# Nanobody substitutions against a Bacteroidota acyl carrier protein

Target, acyl carrier protein from Bacteroidota: MGIEEIIEKTNLIFVDEFEVDEDELSPDAVLRDALELDSLDYVDLVVAIESCFSVKLVAEDFKKVDTLQSFYDLLAEKVNA

Starting nanobody (both chains numbered sequentially): QVQLAESGGGLVQPGGSLRLSCSASGGKRRIRIYGWYRQAPGKQRELVASIINLLDGETNYADSVKGRFTISRDNVEKRVYLEMNNLKPEDTAVYYCNAINSDGEYWGQGTQVTVSS

Predicted starting complex, target first:
């Protein structure tokens, strides 16, 4: 699965399931600022992402996530591992 | 704050069908669970159906409506539906839309469903 498809599917989850504003989804935006989700929403987001891509995300994985681009890169690494 | 508005209630003969709709507006937090409850005269309000607002959404139904009622949602339009088929006189009640988000639980004003000859 290519990075473009990963970005496309991830952004659909943000917008369609979590009502994130499409205008906030630039690659250089800080993830926390772009999504504006509470802690329970992040739990639900992890569930949705894991289901969509058939991957496992743990807290350690998020240590290097800052921008949306870094989140997409994490997912690409997990999907293509 | 979340505001819920129901529609689609009415009078229908036994064996008939109705589709209830509920629109959600307002609020800052994502709705996590939608539900339909009903209250017949002299009875306590009871859960009819619920749906988790995530992915393909797990549903739950009261035993008395399983196989006849279907809950669904349209997250883009912020609507939840209750398709009611093979209606019986005991389904007569006021039906309430319910929503839960991180800030709390919200209720509509209700819509009357009457199943009678």
């Amino acid at each position: 699965m290519g990075i473009e498809e990963i970005i496309e599917k991830t952004n659909l989850i943000f917008v369609d399931e979590f009502e994130v504003d499409e205008d906030e989804l630039s690659p250089d935006a800080v993830l926390r600022d772009a999504l504006e989700l509470d802690s329970l929403d992040y739990v639900d987001l992890v569930v949705a992402i894991e289901s969509c891509f058939s991957v496992k995300l743990v807290a350690e994985d998020f240590k290097k996530v800052d921008t949306l681009q870094s989140f997409y890169d994490l997912l690409a690494e997990k999907v293509n591992a | 704050q979340v505001q819920l508005a129901e529609s689609g209630g009415g009078l229908v003969q036994p064996g008939g069908s109705l589709r209830l709709s509920c629109s959600a507006s307002g609020g800052k937090r994502r709705i996590r669970i939608y539900g339909w409850y009903r209250q017949a005269p002299g009875k306590q309000r009871e859960l009819v159906a619920s749906i988790i607002n995530l992915l393909d959404g797990e549903t739950n139904y009261a035993d008395s409506v399983k196989g006849r009622f279907t809950i669904s949602r349209d997250n883009v339009e912020k609507r939840v539906y209750l398709e009611m088929n093979n209606l019986k006189p005991e389904d007569t009640a006021v039906y309430y839309c319910n929503a839960i988000n991180s800030d709390g639980e919200y209720w509509g004003q209700g819509t009357q469903v009457t199943v009678s000859s």

All structures and effects here are computed, not measured, with each effect coming from a comparison of predicted interfaces.

## Arg29→Tyr/Leu54→Phe

The nanobody's Arg29 (CDR1) forms a salt bridge with target Asp38, and its Leu54 (CDR2) packs against target Phe18, Asp44 and Val47. How do aromatic replacements fare?

Result: Predicted binding is weaker, with no reliable pose, so the starting design remains the incumbent. Lost charge or added bulk could be responsible.

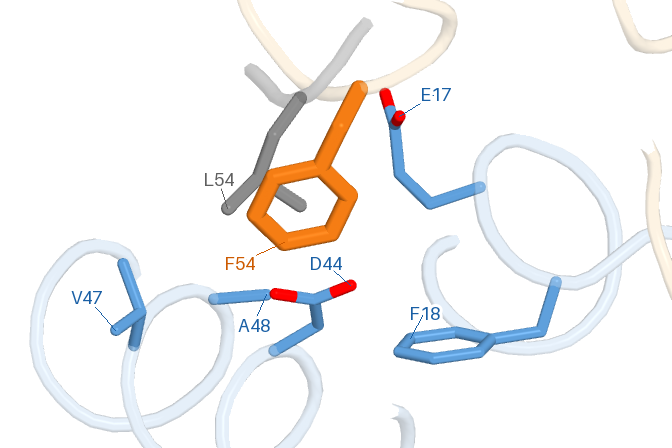
Leu54→Phe near target Phe18, Asp44 and Val47, with the old side chain gray, the new orange and target residues blue. In every panel, a dashed line is a polar contact in that particular model; only those that persist from model to model count as bonds in the text.

## Arg32→Met

Arg32 (CDR1) rests on target Leu40 and pairs with Asp44. What does methionine do here?

Result: The mutant is less likely to bind, by the model, and its placement is uncertain. Methionine could cover the leucine but probably leaves the carboxylate unpartnered.

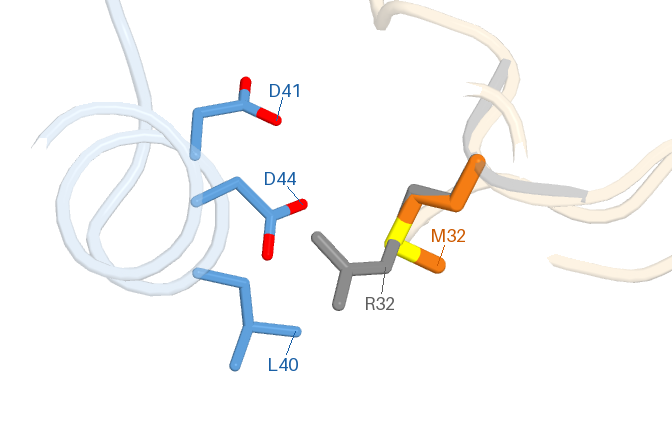
Arg32→Met, overlaid on the earlier pose, near target Leu40 and Asp44.

## Arg29→Leu/Arg30→Met

Arg29 pairs with target Asp38, while Arg30 (CDR1) packs on target Phe18 and bridges to Asp41 and Asp44. What if both become hydrophobic?

Result: No dependable pose emerges, and predicted binding weakens. Neither replacement can form salt bridges, a likely handicap on this acidic surface.

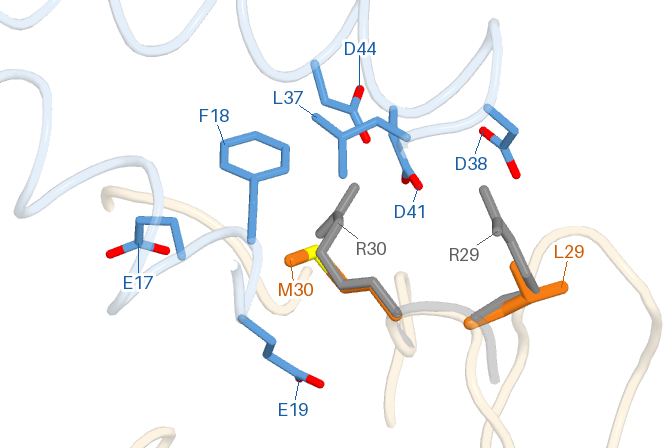
Arg29→Leu/Arg30→Met, overlaid on the earlier pose, near target Phe18, Asp38, Asp41 and Asp44.

## Arg32→Tyr

How does tyrosine compare with Arg32 against target Leu40 and Asp44?

Result: The model finds binding less likely and settles on no pose. Tyrosine can donate a hydrogen bond, but its long, rigid side chain may misplace the hydroxyl.

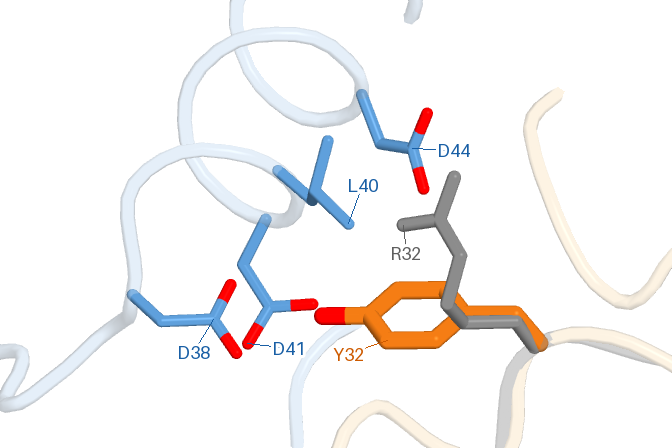
Arg32→Tyr, overlaid on the earlier pose, near target Leu40 and Asp44.

## Arg32→Leu/Leu55→Arg

Arg32 contacts target Leu40 and Asp44. Leu55 (CDR2) packs on target Ala48 and makes a backbone hydrogen bond to Glu17. What follows from swapping these residue types?

Result: Predicted binding is weaker, without a trustworthy pose. The earlier mutants suggest that losing a polar group at 32 contributes.

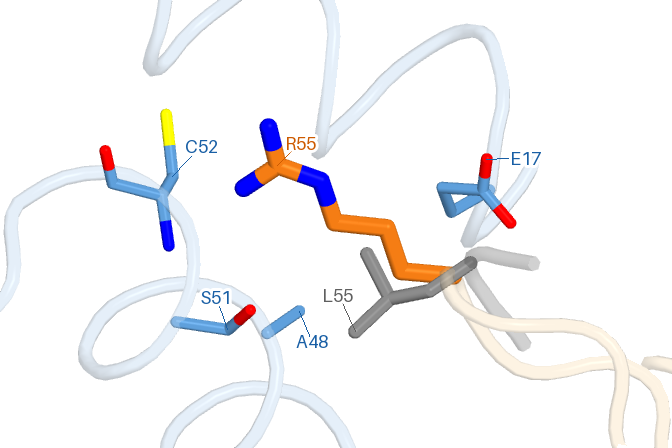
Leu55→Arg, overlaid on the earlier pose, near target Glu17 and Ala48.

## Arg29→Gly

Arg29 reaches target Asp38. What happens when its side chain is removed?

Result: This mutant is less likely to bind, by the model, and cannot be placed reliably. The lone substitution suggests that the salt bridge matters, though glycine may also loosen the loop.

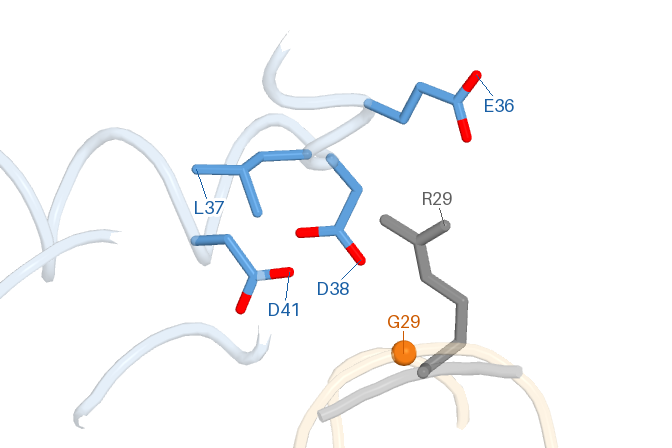
Arg29→Gly near target Asp38 and Asp41.

## Leu54→Ile/Leu55→Arg

Leu54 lies against target Phe18, Asp44 and Val47, and Leu55 meets target Glu17 and Ala48. How do isoleucine and arginine compare?

Result: Predicted binding is stronger, making this the incumbent. Ile54 keeps leucine's contacts and adds target Ala48. Arg55 shifts to target Ile13 and Cys52, and nanobody Asp56 gains a hydrogen bond to target Ser51. Fuller packing or added positive charge may help, but the substitutions cannot be credited separately.

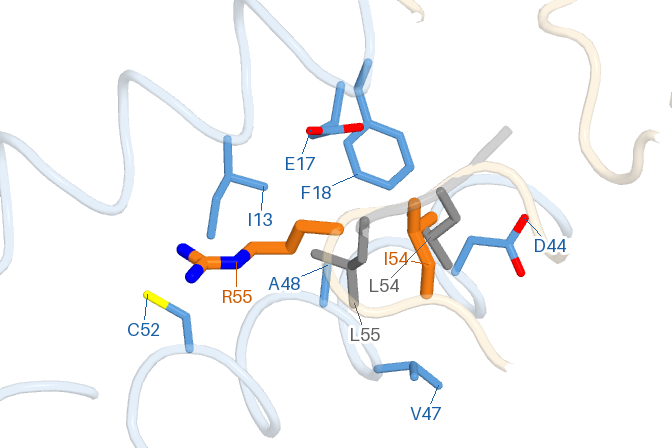
Leu54→Ile/Leu55→Arg near target Ile13, Phe18, Val47, Ala48 and Cys52.

## Asn53→Arg

Asn53 (CDR2) only grazes target Glu17. What does arginine bring?

Result: The model rates binding far less likely and offers no credible pose. Despite its complementary charge, arginine may crowd the interface or distort the loop.

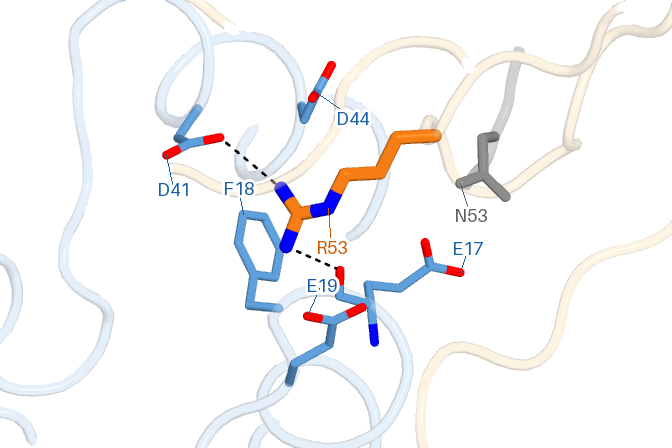
Asn53→Arg near target Glu17, Phe18 and Glu19.

## Arg30→Lys/Ser102→Asp

Arg30 engages target Phe18, Asp41 and Asp44, and Ser102 (CDR3) hydrogen-bonds to target Asp38. What is the effect of lysine and aspartate?

Result: Predicted binding is much weaker, and the pose is unresolved. Lysine lacks arginine's flat, multi-donor tip, and aspartate could repel target Asp38; either might explain it.

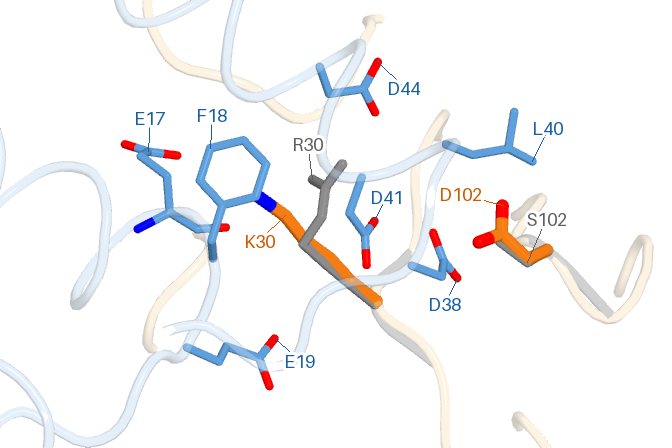
Arg30→Lys/Ser102→Asp, overlaid on the earlier pose, near target Phe18, Asp38, Asp41 and Asp44.

## Arg29→Asp/Ile54→Lys

Arg29 pairs with target Asp38, and Ile54 covers target Phe18, Asp44, Val47 and Ala48. How does this charge rearrangement fare?

Result: Binding becomes far less likely, by the model, with no reliable placement. Plausibly, acid now faces acid while lysine brings charge into a largely hydrophobic patch.

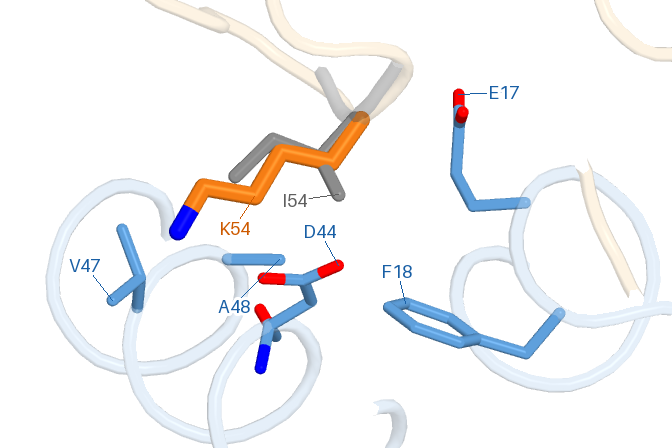
Ile54→Lys, overlaid on the earlier pose, near target Phe18, Val47 and Ala48.

## Arg55→Lys

Arg55 leans on target Ile13 and Cys52. What changes with lysine?

Result: The mutant is more likely to bind, by the model, and becomes the incumbent. Lys55 merely brushes target Glu17. Nanobody Arg30 and Asn75 gain contact with target Glu19, and nanobody Val76 with target Asp16, while the Ile54 contact with target Asp44 and the Asp56 bond to target Ser51 disappear. These trades do not clearly explain the gain.

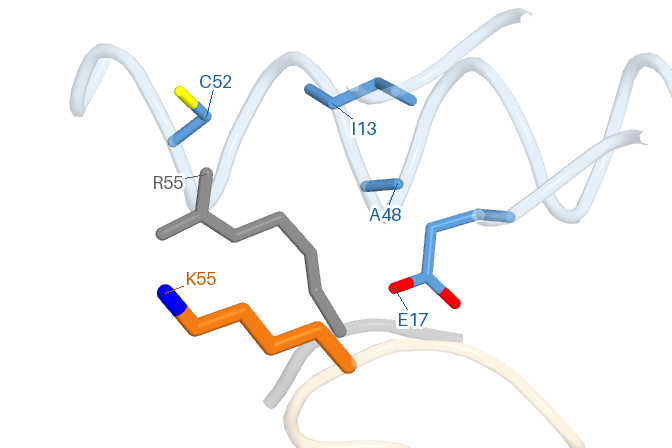
Arg55→Lys near target Ile13, Glu17 and Cys52.

## Arg30→Tyr/Ile54→Lys

Arg30 packs on target Phe18 and Glu19 and pairs with Asp41 and Asp44; Ile54 touches target Phe18 and Val47. What do tyrosine and lysine do?

Result: Predicted binding is far weaker, with no settled pose. Lost salt bridges and disrupted hydrophobic packing are both plausible causes.

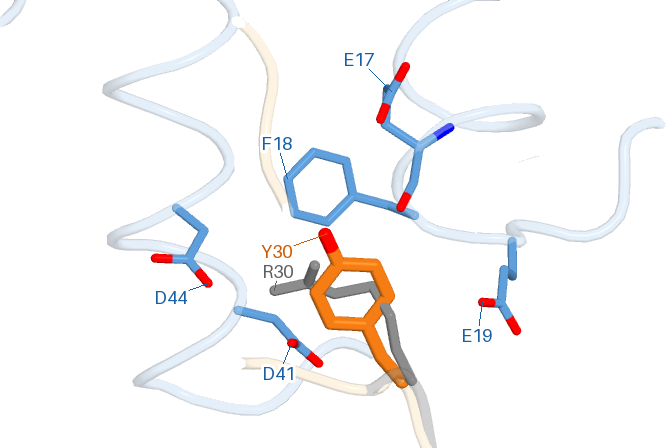
Arg30→Tyr, overlaid on the earlier pose, near target Phe18, Asp41 and Asp44.

## Ile52→Thr/Lys55→Leu

Ile52 (CDR2) just reaches target Asp44, and Lys55 skims target Glu17. How does this pair of substitutions perform?

Result: The model makes binding much less likely and cannot place the nanobody confidently. Such light contacts do not explain the drop; loop shape or lost charge might.

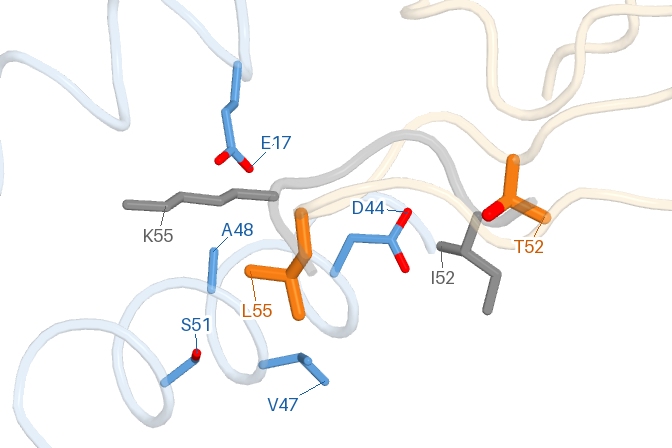
Ile52→Thr/Lys55→Leu near target Glu17, Asp44 and Ala48.

## Lys55→Leu/Asp56→Lys

Lys55 and Asp56 (CDR2) lightly touch target Glu17 and Ser51, respectively. What if the lysine moves one position along?

Result: Much weaker binding is predicted, with an uncertain pose. Net charge grows more positive, so placement of charge may matter more than its total.

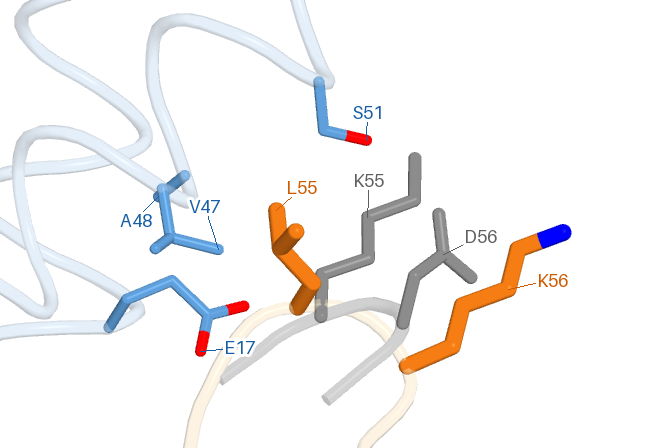
Lys55→Leu/Asp56→Lys near target Glu17 and Ser51.

## Arg32→His/Ile52→Gln

Arg32 packs on target Leu40 and pairs with Asp44, which Ile52 hardly touches. How do histidine and glutamine compare?

Result: Predicted binding is far stronger, and this mutant takes over as incumbent. His32 packs on target Leu40 and Asp44, and both new residues hydrogen-bond to Asp44. Nanobody Ile54 adds target Glu17 and Asp44. Nanobody Arg30 gains a bond to the target's Glu17 backbone but loses its bridge to Asp41, and both Arg30 and nanobody Asn75 release target Glu19. Close-fitting donors around the target's Asp44 probably outweigh those losses.

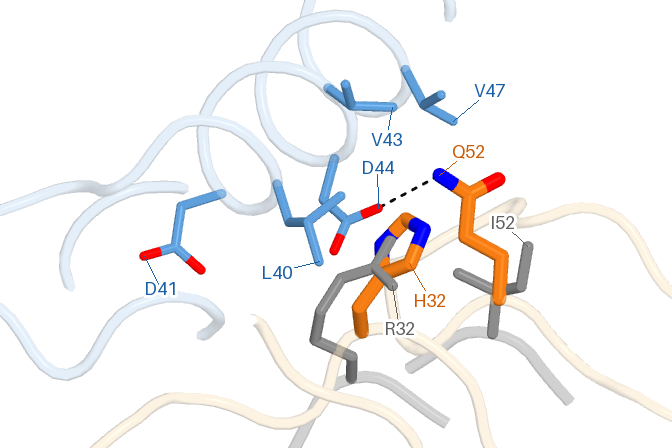
Arg32→His/Ile52→Gln near target Leu40 and Asp44.

## Ile54→Val/Asn101→Lys

Ile54 spans target Glu17, Phe18, Asp44, Val47 and Ala48, while Asn101 (CDR3) grazes target Leu40. What do valine and lysine change?

Result: By the model, binding is far less likely. Val54 misses target Ala48, and Lys101 still only grazes target Leu40, although nanobody Arg30 regains its bridge to target Asp41. Valine may underfill the patch, but lysine could share responsibility.

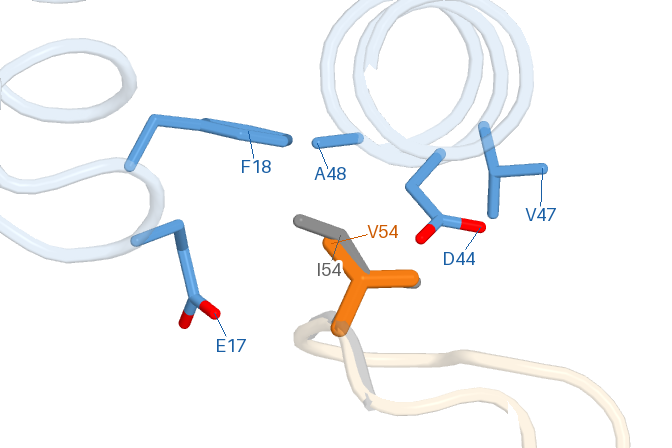
Ile54→Val near target Phe18, Val47 and Ala48.

## His32→Arg/Lys55→Leu

His32 packs on target Leu40 and Asp44 and hydrogen-bonds to the latter. Lys55 brushes target Glu17, Val47 and Ala48. What if both revert?

Result: Predicted binding is much weaker. Arg32 bridges to target Asp44 and Leu55 packs on target Glu17, but the nanobody loses the bonds from Gln52 to target Asp44 and from Arg30 to the target's Glu17 backbone. Arginine may disturb this network.

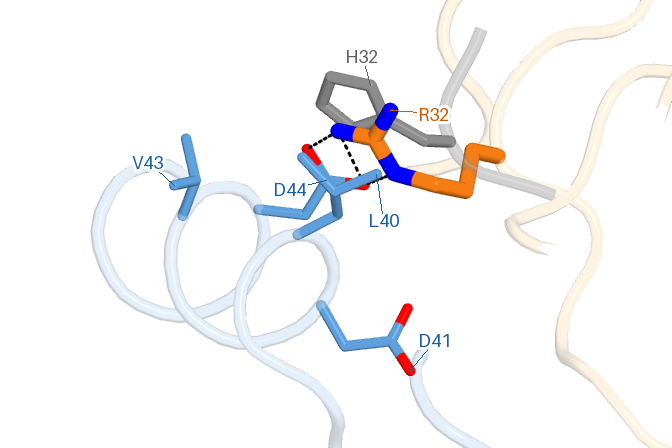
His32→Arg near target Leu40 and Asp44.

## His32→Arg

What happens if only His32, against target Leu40 and Asp44, reverts?

Result: The mutant is far less likely to bind, by the model, and lacks a reliable pose. This isolates histidine's advantage when nanobody Gln52 is present, perhaps because its compact ring leaves glutamine room. Glutamine's own contribution remains untested.

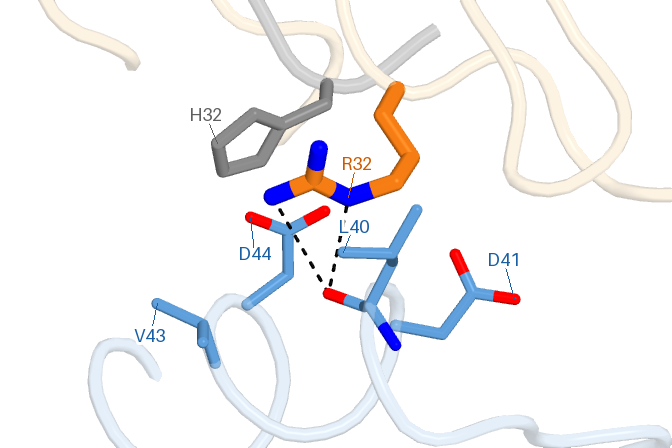
His32→Arg near target Leu40, Asp41 and Asp44.

## What the predictions favor

The best design carries Arg32→His/Ile52→Gln/Leu54→Ile/Leu55→Lys, with a confidently modelled interface and far stronger predicted binding than the start.

Final sequence: QVQLAESGGGLVQPGGSLRLSCSASGGKRRIHIYGWYRQAPGKQRELVASIQNIKDGETNYADSVKGRFTISRDNVEKRVYLEMNNLKPEDTAVYYCNAINSDGEYWGQGTQVTVSS

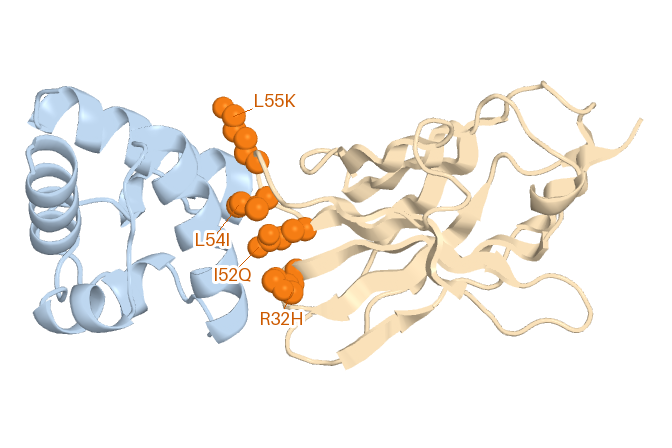
The final complex, with the target pale blue, the nanobody pale orange and side chains differing from the start as orange spheres.

The predictions favor well-placed positive charges and hydrogen-bond donors around a small hydrophobic patch. Nanobody Arg29 pairs with target Asp38 and Asp41, while Arg30 covers target Phe18 and pairs with Asp44. That aspartate also accepts hydrogen bonds from the nanobody's compact His32 and polar Gln52. Isoleucine at 54 suits target Phe18, Val47 and Ala48, and lysine is preferred to arginine at 55 despite little contact.

Around the edge, nanobody Asp56 and Ser102 hydrogen-bond to target Ser51 and Asp38. Framework Arg73, Asn75 and Lys78, never substituted, meet target Glu17, the Asp16 backbone and Glu19.

The model argues against removing Arg29, placing methionine or tyrosine at 32, restoring Arg32 alongside Gln52, or adding arginine at 53. On evidence from paired substitutions only, it also disfavors replacing Arg30, putting acids opposite target Asp38, and using phenylalanine, valine or lysine at 54.